User: What is the target, and where does the binder sit?

Reply: The target is the ATPase component of an ABC-type nitrate/sulfonate/bicarbonate transport system from Fretibacterium, possibly just one domain of it. The binder, a nanobody, is modelled against a patch of helices and neighbouring loops.

User: Here are the sequences, each numbered sequentially rather than by an antibody scheme.

Target: MRDVEVRGLSKSFGGRVLFRRLNLTFRAGEITVLAGENGVGKTTLLRMMLGLERPDSGEISGLPDARSALFQEDRLLPDLSAARNVALGCRRPPPREDVLRALDAVGLRESADVPARELSGGMARRAALVRALMAPGELVLLDEPFSGLDWVNLHRAAAFIRAARAGRTLIAVVHGVDAEAALGGRLLRLEPSGAAEGTG

Starting nanobody: QVQLVESGGGLVQAGGSLRLSCAASGSTSDIFSMGWYRQAPGKQREVVATSILSLGNNYADSVKGRFTISRDNDKNTVDLQMNNLKPEDTADYYCRAYVLSSSGDFEDYWGQGTQVTVSS

Folding the sequences together gives this model.
């Protein structure tokens, strides 16, 4: 896995400038926490790294073919259980005991057979997180992985991310002081007009 | 407490093969992930290959197609089969285990390392 490099990246929507020649480096094998105020372009940048949005100019290099993502929406299949949603993310049908162990890590073992539509918001978020981390990918992209979690479950999710990342490059978009601190790693703060602080 | 012991290092000619093994002992029931890291002289330690439960394996680009990680949960071992070795693979190789309890407690452990030298 190479460093992911954003070079001279520009983007506007309907005359509103989101990025103006943005330059960032996400180091291979590290956790990077991308912070900043809502509307500064964090989710748009992740979408560009997923190939779901195009910049107006500039480029992003170092992206692997295999990438895993957690979106702002949980995107669980509502009629399937938490366990079945996680299993569908895996490259091959996984042993049930490993799916249960992964769900146990975020406090969802006893809810493993509950349909996703019946999960609380925080439970659904944690199930979606487990699916994203168990999915194949050399790069892991997480959009607000702690959204809707209380303090206890935020820290459980953070510990799970650190363990399940297993040395892969991980970029997490977060909001709020507790979320910024939870994962460790390098903090990059994205500023209005696309500038970033903490670029190393 | 988890203890990790590596074995299988040594001197090998370019194009050769080695198999590294790491055995975990102690409180091993909560081991979540295991993997291999390496550190060449004067360089930072880097991930080589990792195994998350039995669900997936991840490899550094430089070793894909040449190295294979395998994990035996019954024996609490993780092995690294290294084929078509190159001089740039020369490093100290370290086993790492990530422990994650059901209560969300996270710890990681390192082995002492085993030296691999690949001569041209």
């Amino acid at each position: 896995m190479r460093d992911v490099e954003v070079r001279g990246l520009s983007k506007s929507f309907g005359g509103r400038v989101l990025f103006r020649r943005l330059n960032l480096t996400f180091r291979a094998g590290e956790i990077t926490v991308l912070a900043g105020e809502n509307g500064v372009g964090k989710t748009t940048l992740l979408r560009m790294m997923l190939g779901l949005e195009r910049p107006d100019s500039g480029e992003i290099s170092g992206l692997p073919d295999a990438r895993s993502a957690l979106f702002q929406e949980d995107r669980l299949l509502p009629d399937l259980s938490a366990a079945r949603n996680v299993a569908l993310g895996c490259r091959r049908p996984p042993p049930r005991e490993d799916v249960l162990r992964a769900l146990d890590a975020v406090g969802l073992r006893e809810s493993a057979d509950v349909p996703a539509r019946e999960l609380s918001g925080g439970m659904a978020r944690r199930a979606a997180l487990v699916r994203a981390l168990m999915a194949p990918g050399e790069l892991v992209l997480l959009d607000e992985p702690f959204s809707g979690l209380d303090w206890v479950n935020l820290h459980r999710a953070a510990a799970f991310i650190r363990a399940a990342r297993a040395g892969r490059t991980l970029i997490a978009v977060v909001h709020g002081v507790d979320a910024e601190a939870a994962l460790g790693g390098r903090l990059l703060r994205l500023e209005p007009s696309g500038a970033a602080e903490g670029t190393g | 407490q988890v203890q990790l012991v590596e074995s299988g290092g040594g001197l090998v000619q370019a194009g050769g093969s080695l198999r590294l093994s790491c055995a975990a002992s102690g409180s091993t029931s909560d081991i979540f992930s295991m993997g291999w890291y390496r550190q060449a002289p004067g360089k930072q330690r880097e991930v080589v290959a990792t195994s998350i439960l039995s669900l997936g394996n991840n490899y550094a680009d430089s070793v894909k197609g040449r190295f294979t990680i395998s994990r035996d949960n019954d024996k609490n071992t993780v092995d690294l089969q290294m084929n078509n070795l190159k001089p740039e693979d020369t490093a100290d190789y370290y086993c790492r285990a990530y422990v994650l309890s059901s209560s969300g407690d996270f710890e990681d452990y390192w082995g002492q390392g085993t030296q691999v030298t690949v001569s041209s």

How are replacements in the nanobody assessed?

Reply: All structures, and all verdicts on whether binding rises, falls or holds, are computed rather than measured. Each mutant is compared with the baseline, the best design so far.

User: What happens with F32K and F106L together?

Reply: This mutant is far inferior by the score, with no reliable pose. In the baseline, CDR1's Phe32 rests on target Ala102, Phe160, Ala163 and Ala164, and CDR3's Phe106 on target Ala159, Arg162 and Ala163. Lysine probably suits that nonpolar surface poorly, but the two replacements cannot be separated.

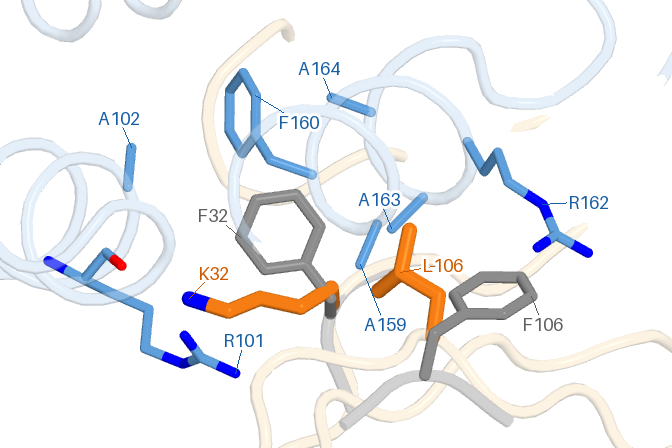
F32K and F106L overlaid on the baseline pose near target Phe160 and Ala163, with old side chains gray, new ones orange and target residues blue. These views use one predicted model apiece and draw its polar contacts as dashes; the text follows the consensus of the predictions, so the two can differ.

User: What about L53R in CDR2?

Reply: By the score, it is far inferior. Binder Leu53 lies against target Asp98 and Arg101. Arginine forms a salt bridge with the first but brings positive charge near the second, and binder Leu100 loses its packing on target Ala159, Phe160 and Ala163. These costs seem to outweigh the bridge.

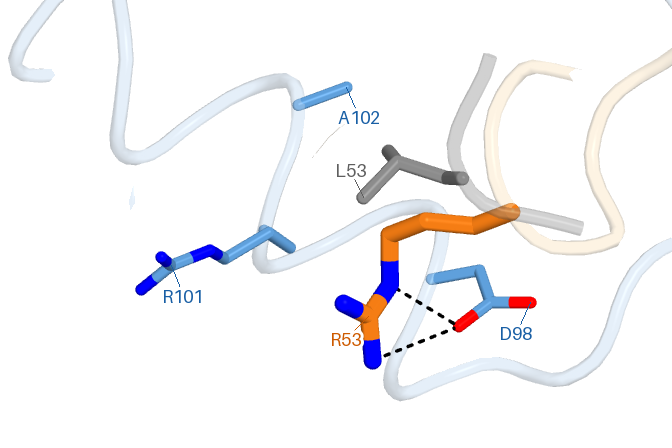
L53R with target Asp98, Arg101 and Ala102.

User: And L53F?

Reply: It is inferior by the score. The ring keeps leucine's partners and adds target Ala102, but binder Asp30 loses its backbone hydrogen bond to target Arg101, and binder Leu100 leaves target Phe160. The extra bulk may unsettle neighbouring loops.

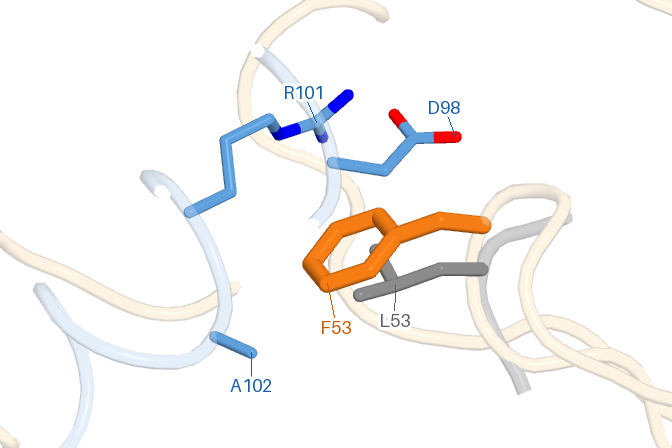
L53F with target Asp98, Arg101 and Ala102.

User: How does S102D in CDR3 fare?

Reply: The score is about level. Binder Ser102's backbone hydrogen bond to target Arg156 disappears, and the aspartate sits near like-charged target Asp104, while binder Phe32 gains target Met134. The changes may be minor or may offset each other.

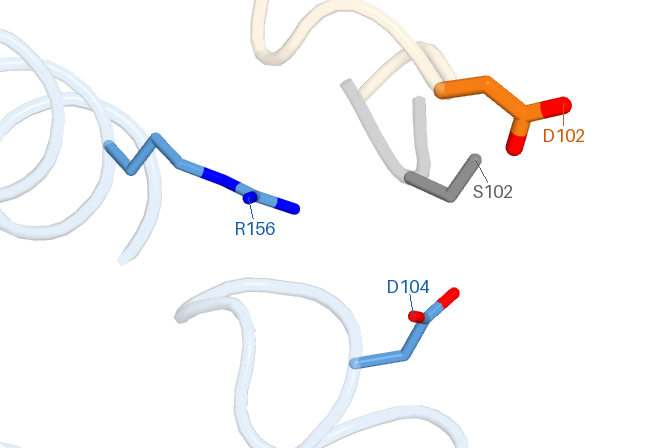
S102D with target Asp104 and Arg156.

User: What does D30S do in CDR1?

Reply: It is comparable to the baseline by the score. Serine only grazes target Arg101, where aspartate has a backbone hydrogen bond, and binder Phe32 again reaches target Met134. That bond appears dispensable.

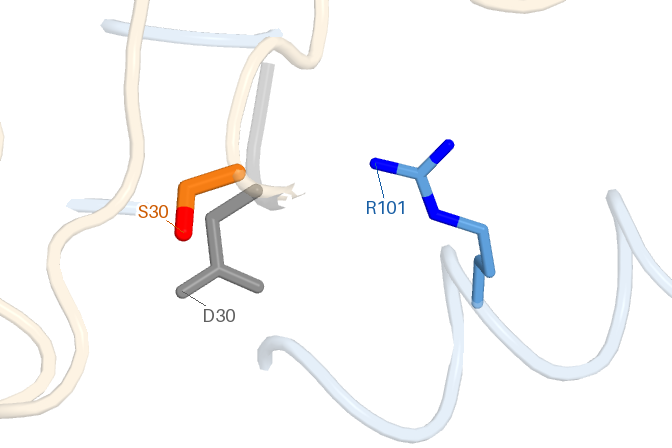
D30S with target Arg101.

User: Suppose L53H is paired with Y98F, in CDR3?

Reply: The pair is inferior by the score. Histidine still meets target Asp98 and Arg101, and phenylalanine, like tyrosine, meets target Ala163. Elsewhere, binder Phe32 loses target Ala102 and binder Leu100 loses target Ala159. Looser packing may be the cause, though neither replacement is isolated.

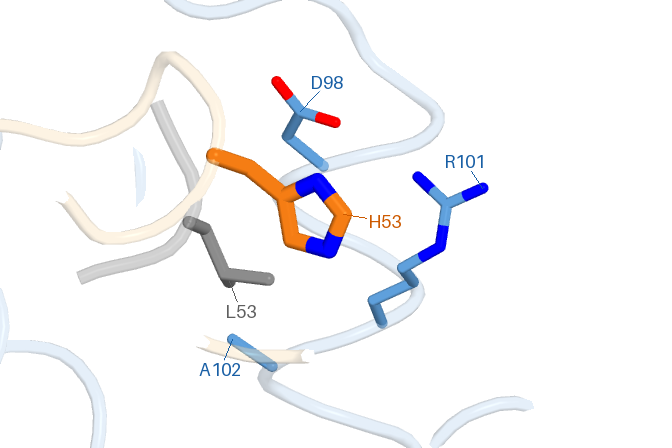
L53H with target Asp98, Arg101 and Ala102.

User: And N58K, in CDR2, with Y98R?

Reply: The score marks this mutant as inferior. Binder Asn58 rests on target Arg168, whereas lysine contacts target Ala166 and may be repelled by that arginine. The new binder Arg98 keeps target Ala163, but binder Ser33 loses its hydrogen bond to that residue's backbone. Either replacement could be responsible.

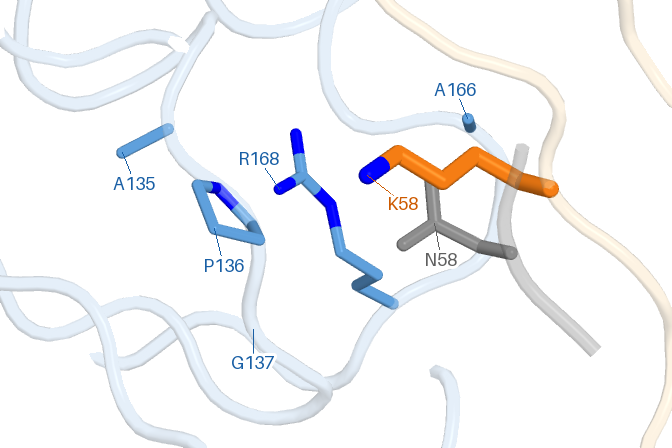
N58K with target Ala166 and Arg168.

User: What comes of F32G?

Reply: It is far inferior by the score, and no dependable pose emerges. Glycine removes the ring that covers the target's Phe160 and nearby alanines, which suggests that the ring is an anchor.

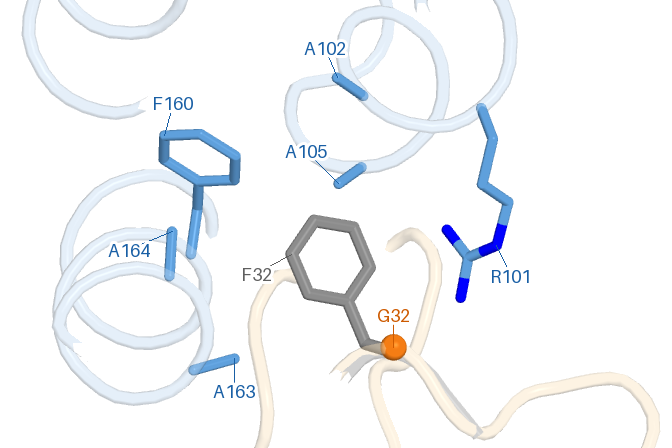
F32G overlaid on the baseline pose near target Ala102, Phe160, Ala163 and Ala164.

User: And F32I?

Reply: This too is far inferior by the score. Isoleucine keeps target Ala163 and Ala164 but misses Ala102 and Phe160, and binder Asp30 and Ser54 lose backbone hydrogen bonds. Being hydrophobic is apparently not enough without the ring's reach.

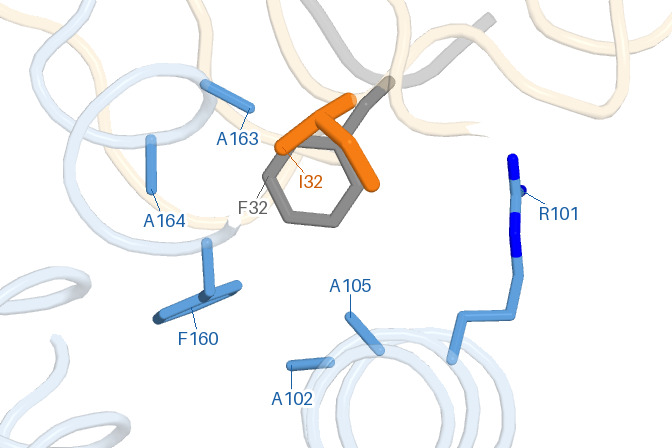
F32I with target Ala102, Phe160, Ala163 and Ala164.

User: How about L53K?

Reply: By the score it is far inferior, and its placement is uncertain, so no new contacts can be read. As with arginine, a positive charge near target Arg101 may be a poor trade for leucine's packing.

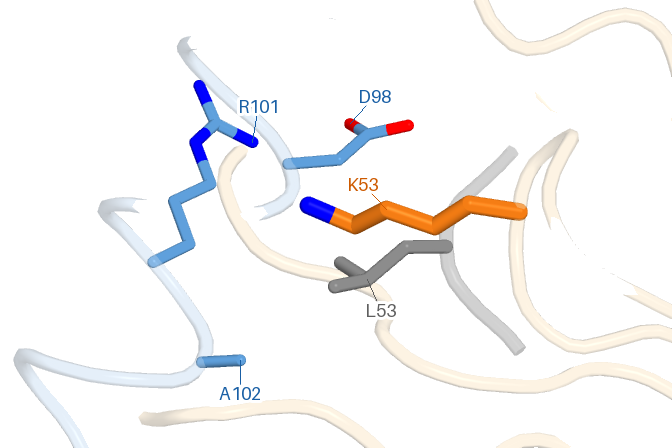
L53K with target Asp98, Arg101 and Ala102.

User: What does S33D do in CDR1?

Reply: The mutant is far inferior by the score, with no trustworthy pose. Binder Ser33 hydrogen-bonds to the backbone of target Ala163. Aspartate is larger and charged, and probably cannot donate a hydrogen bond as the hydroxyl can.

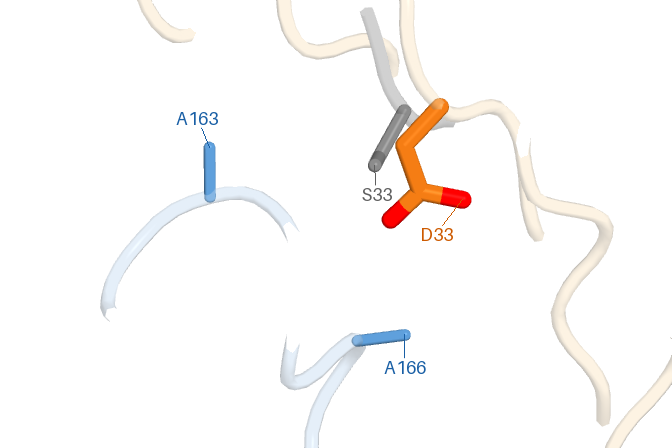
S33D with target Ala163 and Ala166.

User: And F32W?

Reply: Tryptophan is far inferior by the score. It keeps target Ala102, Phe160 and Ala163 and exchanges Ala164 for Arg101, while binder Leu100 comes away from target Ala159, Phe160 and Ala163. The larger ring may crowd it out, so phenylalanine seems to offer the fitting size and shape.

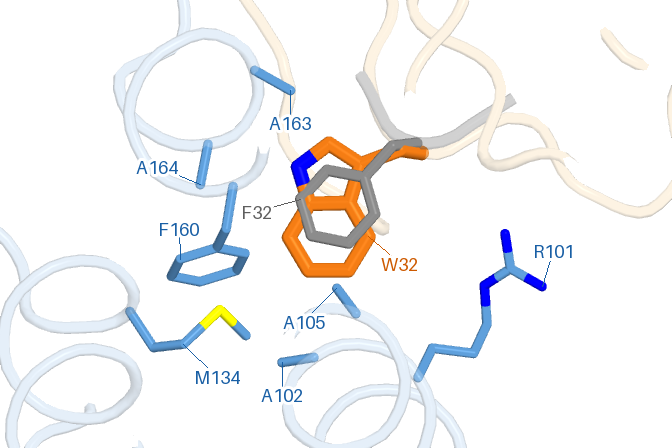
F32W with target Arg101, Ala102, Phe160 and Ala163.

User: What about G56L in CDR2?

Reply: It is superior by the score and becomes the baseline. Glycine has no steady contact, whereas leucine brushes target Leu133, Met134, Ala135, Pro136 and Arg168. Binder Asn58 gains a hydrogen bond to target Ala166's backbone, although binder Asp30 and Ser33 lose theirs to the target. Covering this largely nonpolar patch may help, but such light contacts explain the gain only partly.

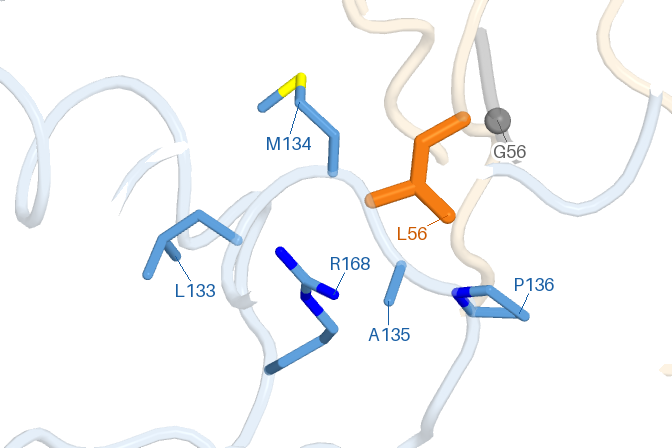
G56L with target Leu133, Met134, Ala135, Pro136 and Arg168.

User: From there, how does L56I fare?

Reply: The score rates it inferior, so leucine stays. Isoleucine settles on target Met134 and Ala135 in place of leucine's broader, lighter touch. The contacts do not explain the loss, though branching next to the backbone might strain the loop.

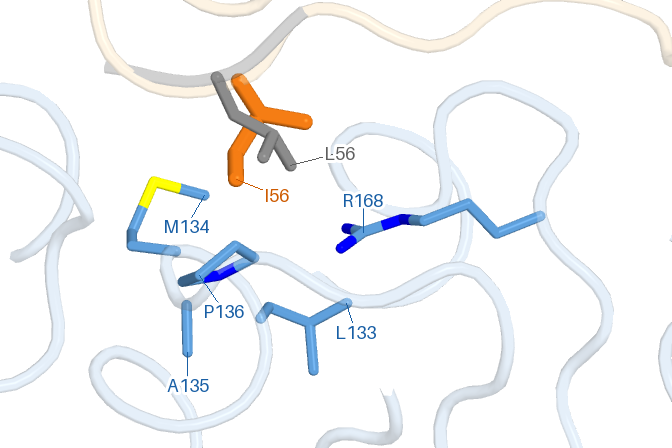
L56I with target Met134, Ala135 and Pro136.

User: And N58V?

Reply: Valine is superior by the score and joins the baseline. It gives up asparagine's hydrogen bond but packs against target Ala166 and Arg168, and binder Leu56 now sits firmly on target Met134 and Pro136. A compact, uncharged side chain appears to let this stretch nestle closer.

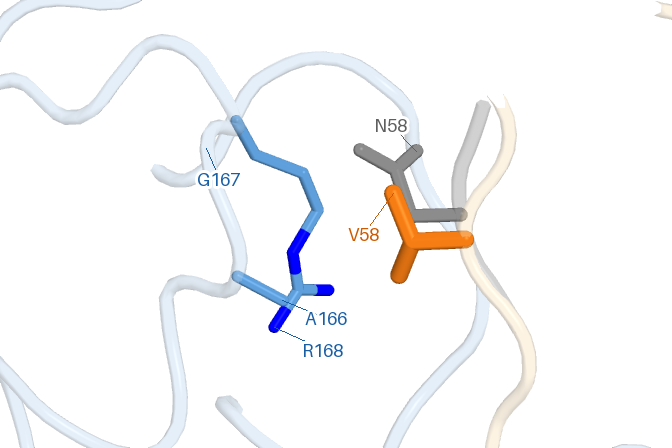
N58V with target Ala166, Gly167 and Arg168.

User: What happens with I52P and L55D, both in CDR2?

Reply: Together they are far inferior by the score. In the baseline, binder Ile52 covers target Met134, Ala164 and Ala166, and binder Leu55 covers target Cys90, Pro94, Asp98 and Met134. Proline only skims target Ala166, aspartate moves to target Arg91, and the pose shifts, pulling binder Leu53 from its partners. Lost hydrophobic packing is a likely cause, but each replacement's share is unknown.

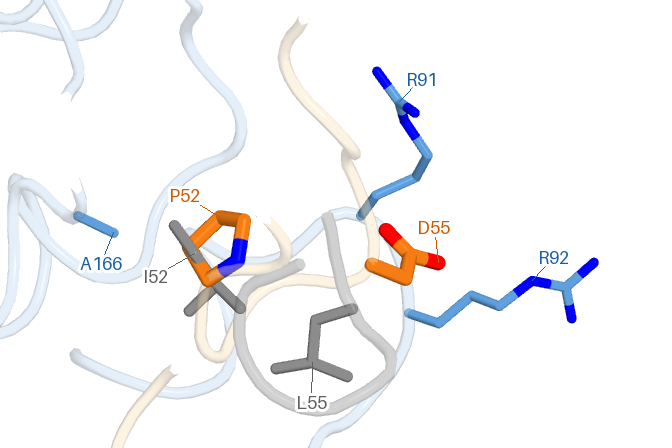
I52P and L55D near target Arg91, Arg92 and Ala166, with the old binder overlaid on the new pose.

User: And L55N alone?

Reply: Far inferior, by the score. Asparagine abandons leucine's contacts and scarcely reaches target Arg92, despite a new salt bridge between binder Asp30 and target Arg101. Although similar to leucine in size, it is probably too polar for this spot.

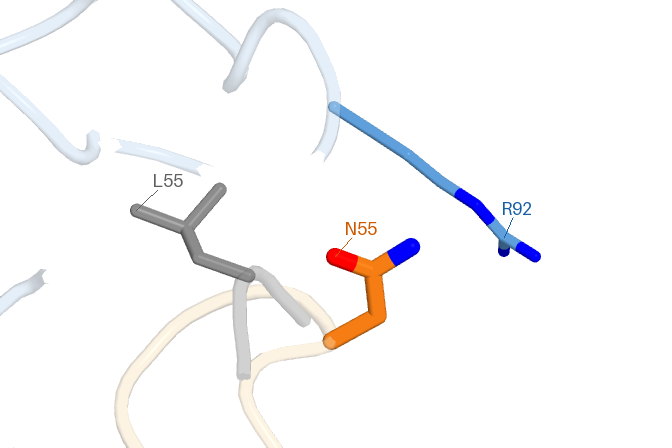
L55N near target Arg92, with the old binder overlaid on the new pose.

User: What about S54L, in CDR2, with Y98L?

Reply: This mutant is superior by the score, and both replacements are kept. Binder Ser54 hardly contacts target Asp98 in the baseline, whereas Leu54 lies on target Pro95 and Asp98 and makes a backbone hydrogen bond to the latter. Binder Leu98 retains tyrosine's contact with target Ala163. The added packing is a plausible benefit, but neither replacement can be credited alone.

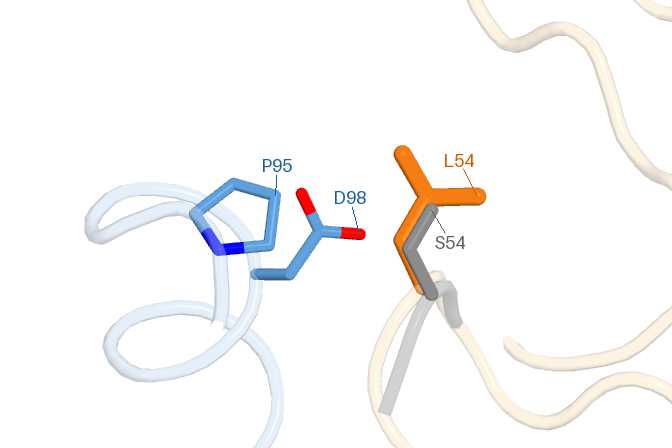
S54L with target Pro95 and Asp98.

User: Which design is best overall?

Reply: That last mutant, carrying S54L, G56L, N58V and Y98L. It is far superior to the start by the score, and its interface is predicted with confidence.

Final nanobody: QVQLVESGGGLVQAGGSLRLSCAASGSTSDIFSMGWYRQAPGKQREVVATSILLLLNVYADSVKGRFTISRDNDKNTVDLQMNNLKPEDTADYYCRALVLSSSGDFEDYWGQGTQVTVSS

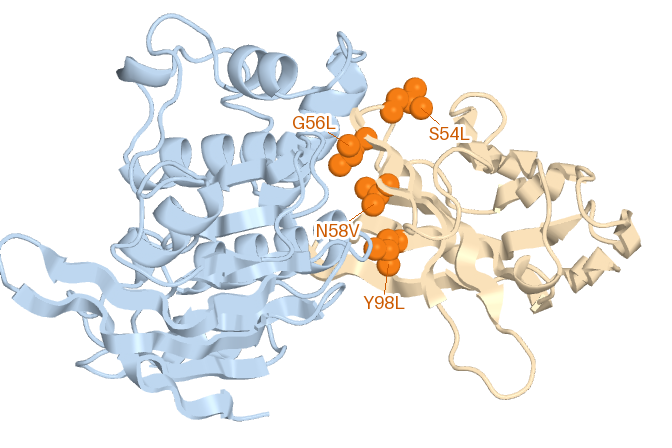
The whole final complex, with the target pale blue, the binder pale orange and side chains that differ from the start as orange spheres.

User: So what does this target want from a binder?

Reply: The predictions favor phenylalanine at binder position 32, over target Phe160, Ala163 and Ala164, next to a largely hydrophobic CDR2. In that loop, Ile52 and Leu56 flank target Met134, Leu53 lies across target Asp98 and Arg101, Leu54 reaches target Pro95, and Leu55 covers target Cys90, Pro94 and Met134. A compact valine suits binder position 58, against target Ala166 and Arg168. Binder Leu98, Leu100 and Phe106 add packing on the helices, and framework Lys64 pairs with target Glu138, though their individual value is untested.

The predictions disfavor smaller or larger side chains at binder position 32, aspartate at 33, positive charge or an aromatic ring at 53, polar residues at 55 and isoleucine at 56. Binder positions 30 and 102 each tolerate the replacement tried. Overall, they favor well-fitted nonpolar side chains over added charge.